# A minibinder against a bacterial NIPSNAP domain

The target was a bacterial NIPSNAP domain-containing protein, or possibly a single domain of it. Its binding site lay across helices and strands, with aromatic side chains and methionines among polar and charged groups.

Target sequence: MFLIRDIMYCQPGKARPMVEKFKALARLTDKLGFARMRVMTDVSAERYWTVVAEFEVASLEEYTQQTRKSMELPEFQAAMAGYHDLIASGRREIYQLES

Starting binder, a 93-residue minibinder: MSEKKRKALRHLLDAAENPEKGGGMFGIEFIIYNVIEEVEDPEEKERAKEILRKNPDEVEERILEKARELASSDDPEEAFRELIKTILEVDEQ

The predicted pose of the binder on its target:
């Protein structure tokens, strides 16, 4: 089982709008039966205005396919409109779950 | 050129110069997808989407190279057309 952690370092003051986009995305992925998304923000982290989205998946290929499939959905496009205006930079961490 | 099309183009050109702009959950493939969404001809749009879906690594490589060449362009409509042409030229094997 893998944990995928996507870290979005947002422009100053833009974490809240980014959270709203990811909460909308989390509702969509739940409806589609995809891996549950956890959305969180920094309380004490490397940088201010950080939004993190996490998934637990059995297959990295399955995760990639789910993301690609989602991009084609009008509901996804509406939820994620303006994502790249809010982000300054980002990175991905992938962990093997040992428990 | 619409504001939405101009933003999509800017995001791609920025990602070609600043790879960290392609980080986070939605990377360069999503940026390219947003550019394709601004194609006016529905048949061309769907063909470009199919090519991206079938050849994501090759499309990404060629698009980033083309975007870096276009970074000095002062004609955004021509830059947009050159990027779409680059996608359509990827061989569907």
């Amino acid at each position: 089982m893998f944990l995928i952690r996507d870290i979005m370092y947002c422009q100053p003051g833009k974490a809240r709008p980014m959270v709203e986009k990811f909460k909308a995305l989390a509702r969509l992925t739940d409806k589609l039966g995809f891996a549950r998304m956890r959305v969180m923000t920094d309380v004490s982290a490397e940088r201010y205005w950080t939004v993190v989205a996490e998934f637990e998946v059995a297959s990295l290929e399955e995760y990639t396919q789910q993301t690609r499939k989602s991009m084609e959905l009008p509901e996804f496009q509406a939820a994620m409109a303006g994502y790249h205006d809010l982000i300054a930079s980002g990175r991905r961490e992938i962990y093997q779950l040992e428990s | 050129m619409s504001e939405k099309k101009r933003k999509a183009l800017r995001h791609l050109l920025d990602a070609a110069e600043n790879p960290e702009k392609g980080g986070g959950m939605f990377g360069i493939e999503f940026i390219i997808y947003n550019v394709i969404e601004e194609v006016e001809d529905p048949e061309e749009k769907e063909r470009a989407k199919e090519i991206l879906r079938k050849n994501p690594d090759e499309v990404e490589e060629r698009i980033l190279e083309k975007a870096r060449e276009l970074a000095s362009s002062d004609d955004p409509e021509e830059a947009f057309r050159e990027l779409i042409k680059t996608i359509l030229e990827v061989d569907e094997q």

All structures were models of the target–binder complex, and all outcomes were predictions drawn from them, not measurements. Each step altered the incumbent, the best design up to that point.

## The central loop and its flanking helices

The first step, H11R/M25Y, was predicted to be deleterious. In the binder's first helix, H11 had rested against target H84 and hydrogen-bonded to D85. In the following loop, M25 had touched target D6, F22, L25 and F55, with backbone hydrogen bonds to Y83 and R92. Both replacements were larger, but the variant could not be placed reliably, so the cause remained open.

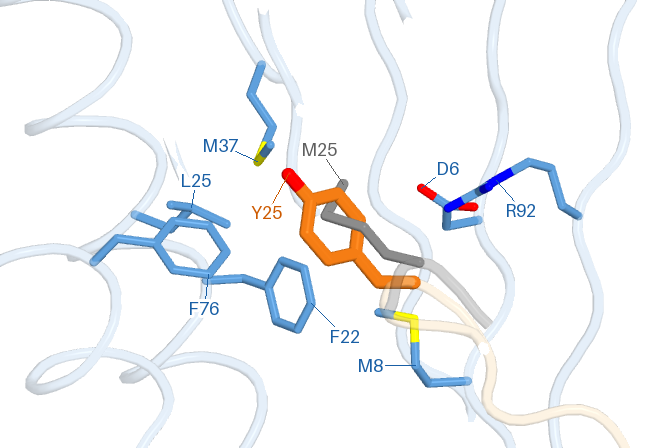
M25Y near target D6, F22, L25 and M37, with the old side chain gray, the new one orange and target residues blue. These views use one predicted model apiece and draw its polar contacts as dashes; the discussion ignores those that don't recur across predictions.

N34M, in the second helix, also drew a deleterious prediction. The asparagine had only grazed target H84, and the methionine variant had no dependable binding geometry. So slight an original contact did not explain the result.

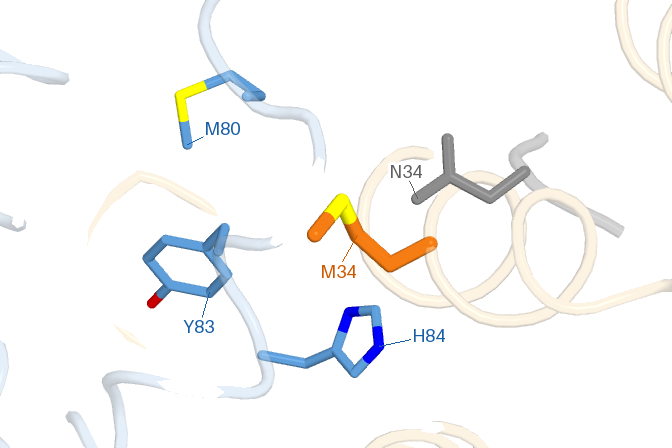
N34M beside target M80, Y83 and H84.

For G24P/F26M/N34E, the prediction was deleterious and the complex poorly defined. Binder G24 had lain lightly along the target's strands, while F26 had nestled among target F22, L25, F76, M80 and Y83. Proline may have strained the loop, or methionine may have replaced the ring poorly; neither effect was separable from the new charge at position 34.

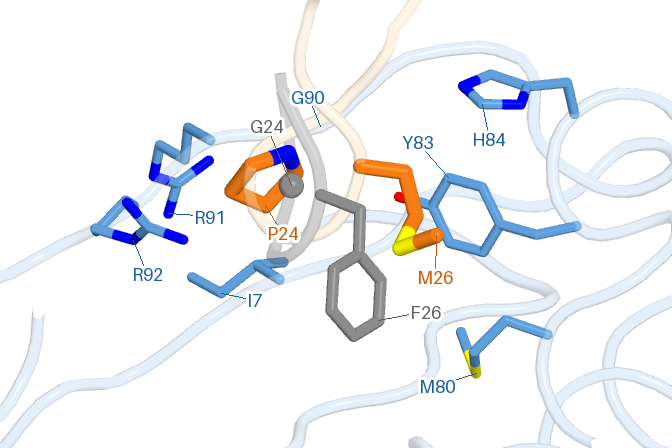
G24P/F26M with target I7, M80, Y83, H84 and G90 to R92.

E20F/G23P/Y33I was predicted to be deleterious, with no convincing bound arrangement. Binder E20 had contacted target S89, and G23 had skimmed target Y83, I87, G90 and R91. Binder Y33 had hydrogen-bonded to target Q77 and the M71 backbone. Proline again displaced a flexible glycine, a plausible but unisolated cause.

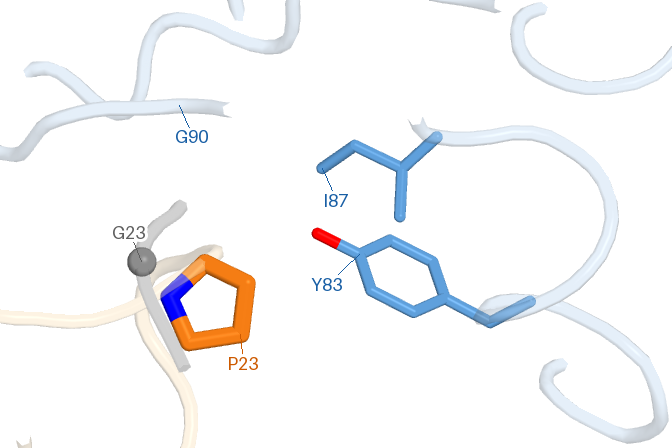
G23P near target Y83, I87 and G90.

Made alone, H11R was computed to be deleterious. The histidine's contacts with target H84 and D85 gave way to an uncertain placement. Although arginine can pair with aspartate, that possibility did not help the starting design.

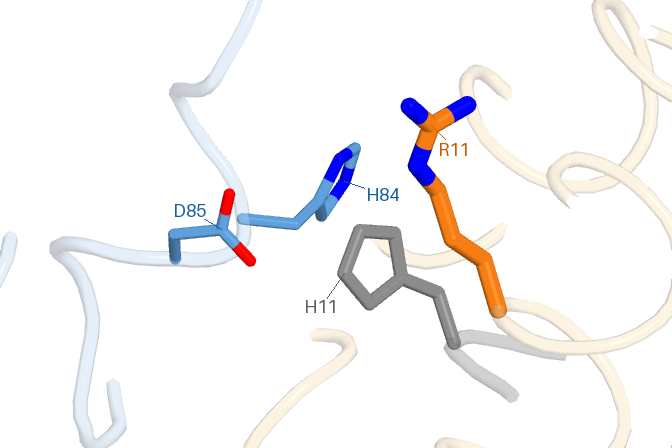
H11R beside target H84 and D85.

The charge reversal E29K was predicted to be deleterious. The glutamate had lain against target M71 and formed a salt bridge with R68. Lysine would probably repel that arginine, although the variant's model was too uncertain to show it.

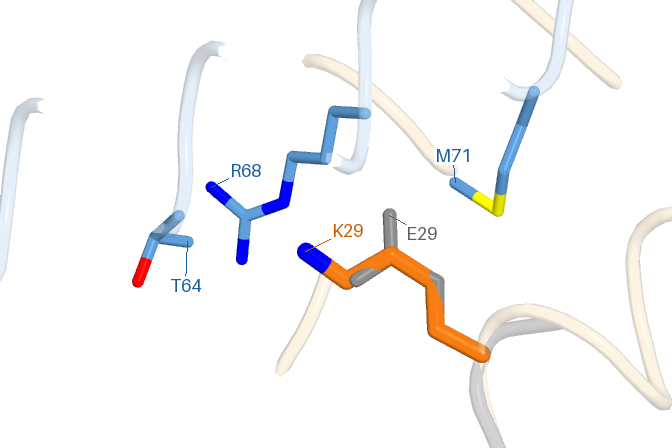
E29K laid onto the earlier design's pose, with target T64, R68 and M71.

E20D/M25V/E29M came out as deleterious in the prediction, without a settled orientation. It shortened the acid beside target S89, offered a short, branched side chain to target F22 and L25, and removed the charge paired with target R68. Any of these could have contributed.

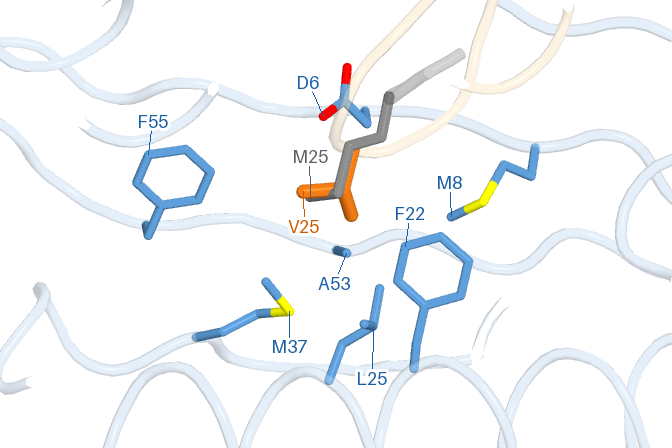
M25V among target D6, F22, L25, M37 and F55.

## The second helix and the target's helical face

M25Y/F30W was predicted to be deleterious. Binder F30 had sat against target M71, F76, M80 and H84, near the surface occupied by the loop. Two enlarged side chains may have been hard to accommodate in this design, but no trustworthy complex emerged to confirm crowding.

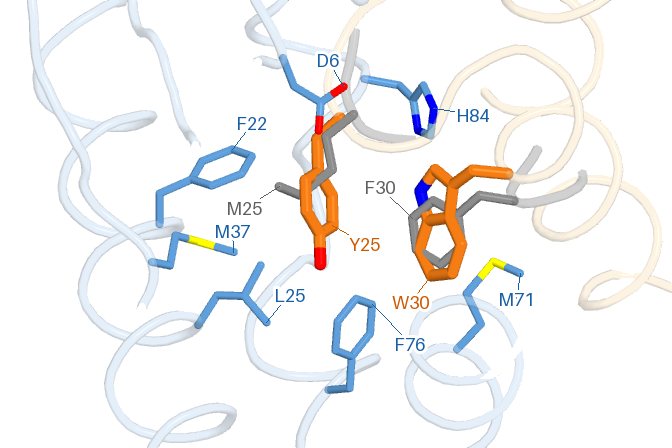
M25Y/F30W with target F22, L25, M71, F76 and H84.

With E37L, the predicted effect was again deleterious, and the binder's position became uncertain. The glutamate had merely brushed target Q77, so the contacts offered little explanation.

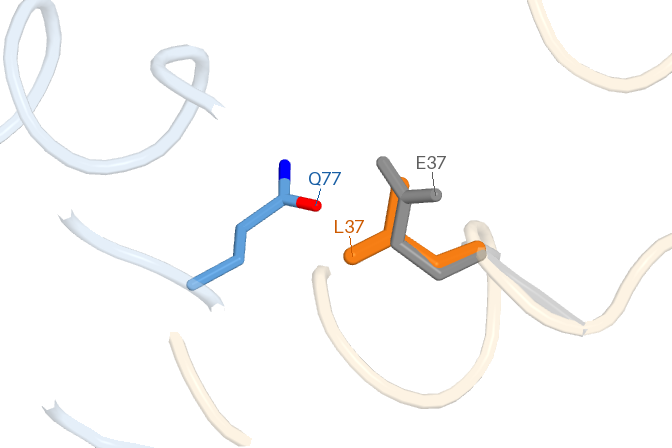
E37L laid onto the earlier design's pose, beside target Q77.

M25Q/I31F/Y33H received a deleterious prediction and yielded no reliable complex. Glutamine brought a polar amide to the largely nonpolar surroundings of binder M25, phenylalanine added bulk where I31 had met target H84, and histidine shortened the reach toward target Q77. Their effects could not be separated, and the starting design remained the incumbent.

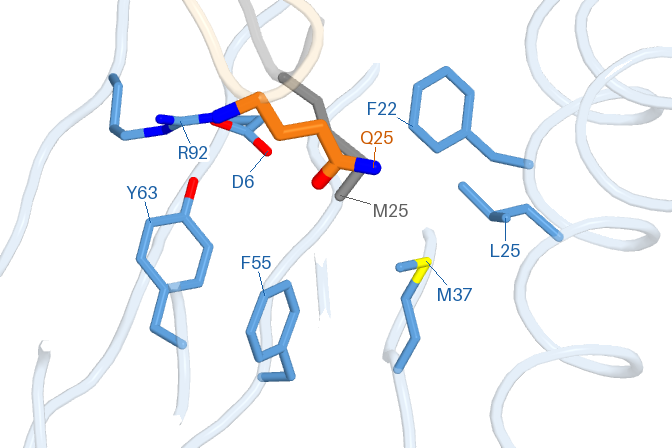
M25Q among target D6, F22, L25, F55 and Y63.

Y33F/E37N/R53W was predicted to be beneficial and became the incumbent. Binder F33 lost the tyrosine's hydrogen bonds but stayed against target M71 and E72, while N37 remained marginal to target Q77. In the third helix, R53W exchanged a salt bridge to target E72 for packing and a backbone hydrogen bond with target R68. Binder E29 and P56 lost their packing against that arginine, and E29 also against target M71. Tryptophan's broad ring may have suited the arginine, but no single change could take the credit.

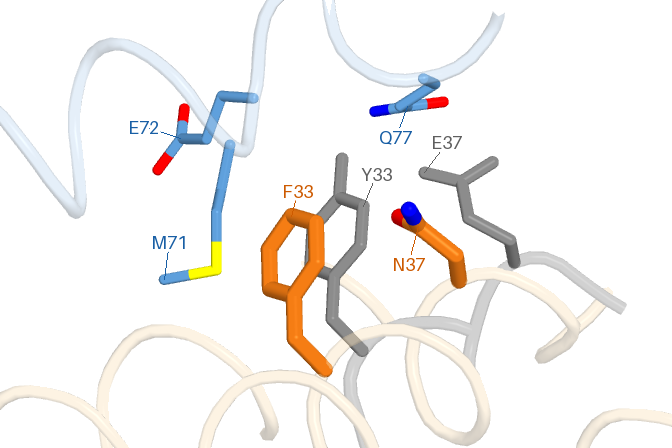
Y33F/E37N with target M71, E72 and Q77.

On this incumbent, F30W alone was computed to be beneficial and was kept. The tryptophan met the same target residues as the phenylalanine: M71, F76, M80, Y83 and H84. Binder M25 also gained packing against target Y83. The larger ring probably filled this mostly hydrophobic patch more completely, although it had brought no net benefit alongside M25Y in the starting design.

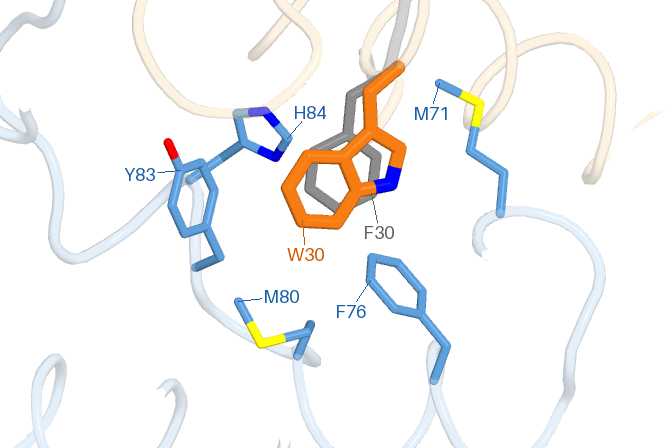
F30W among target M71, F76, M80, Y83 and H84.

## The strand edge and the hydrophobic center

E20T was predicted to be strongly deleterious. Both residues made the same backbone-to-backbone hydrogen bond with target G90, so the local contacts did not explain the large effect. Farther away, binder E29 lost its salt bridge to target R68, and binder W53 shifted from target E72 to M71, suggesting a wider adjustment.

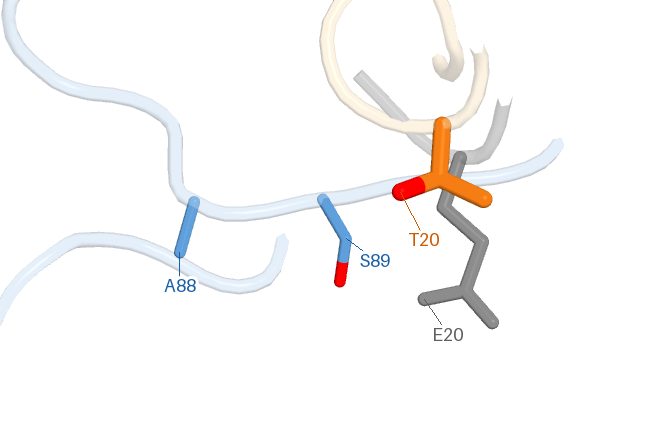
E20T beside target A88 and S89.

For H11K/F33Y, the prediction was also strongly deleterious, with no credible placement. The step removed the histidine that engaged target H84 and D85 and restored a hydroxyl to the ring beside target M71 and E72. Regaining that hydrogen-bonding group was evidently no assurance of a better fit, though either change could have been responsible.

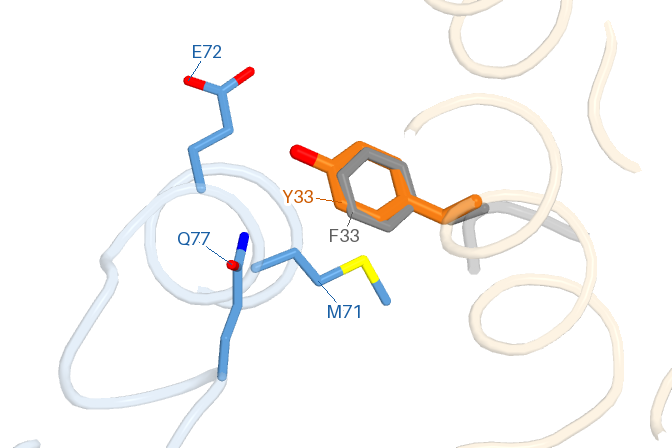
F33Y with target M71, E72 and Q77.

M25Y/N34M earned a beneficial prediction and was carried forward. Binder Y25 retained target D6, F22 and the backbone hydrogen bond to Y83, but met M37 and F55 instead of L25, F76, M80 and Y83. Binder F26 moved from target T67 and M71 onto L25, A79 and M80. Where N34 had hardly reached target H84, M34 lay against target Q77 and M80. Binder H11 lost its hydrogen bond to target D85.

The hydrophobic side chains thus appeared to share the surface more effectively. Both changes had featured in deleterious steps on the starting design, so their value probably depended on each other or on the intervening changes.

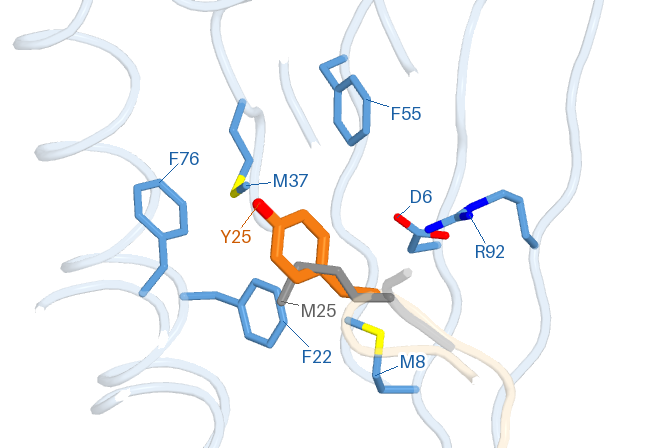
M25Y among target D6, F22, M37 and F55.

## The charged rim and positions beyond it

H11K/E29D was predicted to be deleterious. Lysine kept only a glancing contact with target H84, where histidine had been seated. The shorter acid at position 29 still touched target M71, but its salt bridge moved from target R68 to R92, and binder I31 lost contact with target M80. Poorer coverage of target H84 was one possible cause.

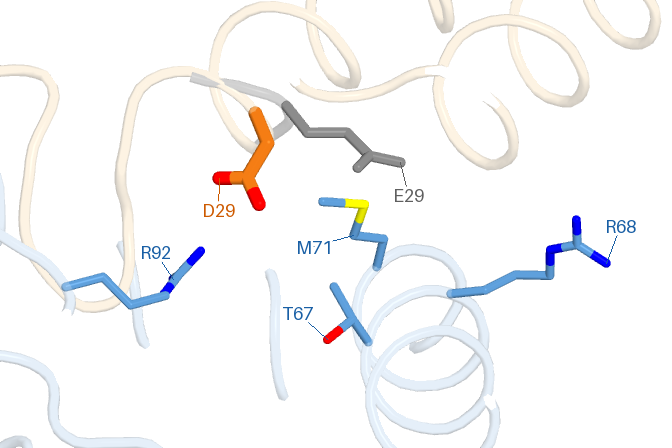
E29D with target T67, R68, M71 and R92.

The predicted effect of H11R/N55Y was beneficial, making this variant the incumbent. Binder R11 reached target M80 as well as H84, whereas position 55 made no lasting contact before or after. Binder F26 gained a backbone hydrogen bond to target Y83. The salt bridge from position 29 again moved from target R68 to R92, and binder I31 again left target M80, so those shifts alone could hardly explain the preceding outcome. Arginine's reach may have suited the remodeled interface as it had not suited the original, although an indirect contribution from Y55 remained possible.

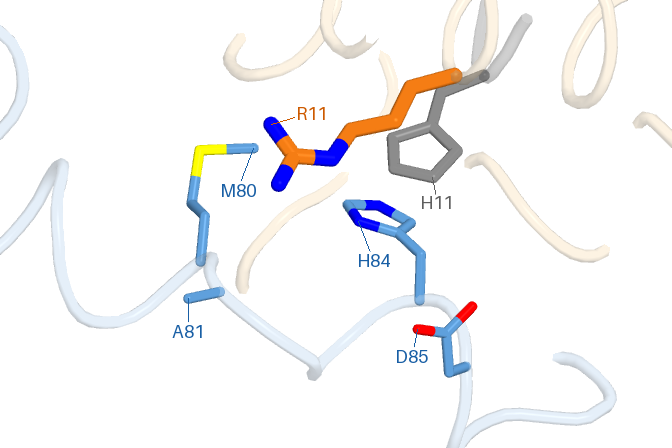
H11R near target M80, A81, H84 and D85.

G22A/E46K/I63V was predicted to be strongly deleterious. None of these positions touched the target consistently, before or after. Nevertheless, binder E29 lost its salt bridge to target R92, while F26 and W30 left target A79 and S70, respectively. Binder R11 gained a salt bridge to target D85, and Y25 and F26 reached target F76. The contacts gave no clear explanation; altered loop geometry or internal packing may have mattered.

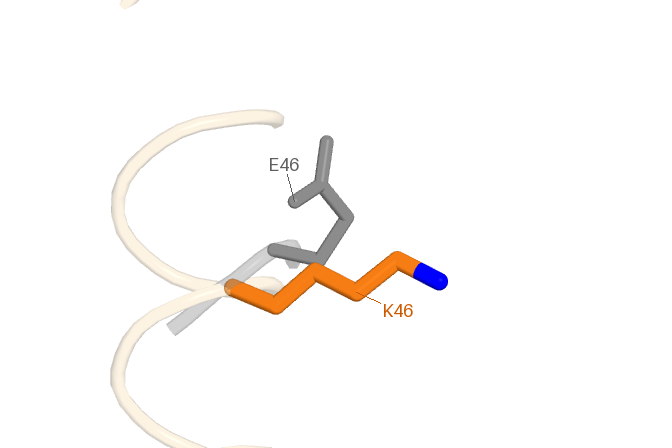
E46K, with no target residue close enough to be drawn.

## The interface as a whole

The best design carried H11R/M25Y/F30W/Y33F/N34M/E37N/R53W/N55Y. Together these changes were predicted to be strongly beneficial relative to the start, and the interface was modeled with confidence.

Final binder: MSEKKRKALRRLLDAAENPEKGGGYFGIEWIIFMVINEVEDPEEKERAKEILWKYPDEVEERILEKARELASSDDPEEAFRELIKTILEVDEQ

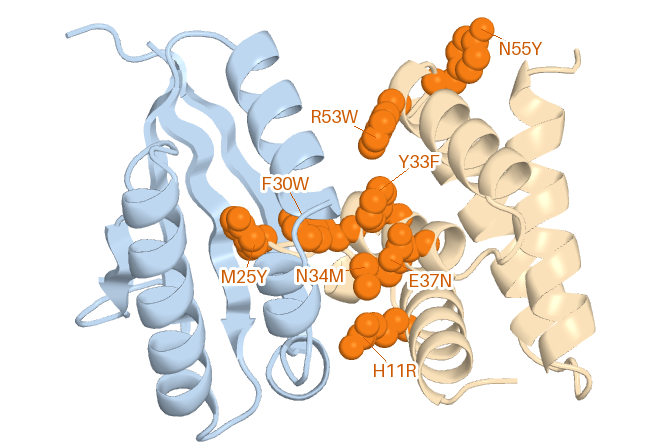
The final complex, with the target pale blue, the binder pale orange and side chains that differ from the start as orange spheres.

The predictions favored an aromatic center on the binder: Y25 against target D6, F22 and M37; F26 against target L25, A79, M80 and Y83; and W30 against target S70, M71, F76 and M80. Around it, they favored further hydrophobic side chains, with F33 on target M71 and E72, M34 on target Q77 and M80, I31 on target H84, and W53 on target R68.

The preferred loop kept E20 and its glycines and made backbone hydrogen bonds to target Y83, H84, G90 and R92. At the rim, the long binder R11 covered target M80 and H84, while binder E29 and K49 paired with target R92 and E72, respectively.

The predictions disfavored E20T, E29K and E37L individually, along with combinations that replaced loop glycines, put valine or glutamine at position 25, or put lysine at position 11. They favored Y25, M34 and R11 only in designs that already carried W30, F33, N37 and W53, which suggested that side chains for this surface were best chosen together with their neighbors.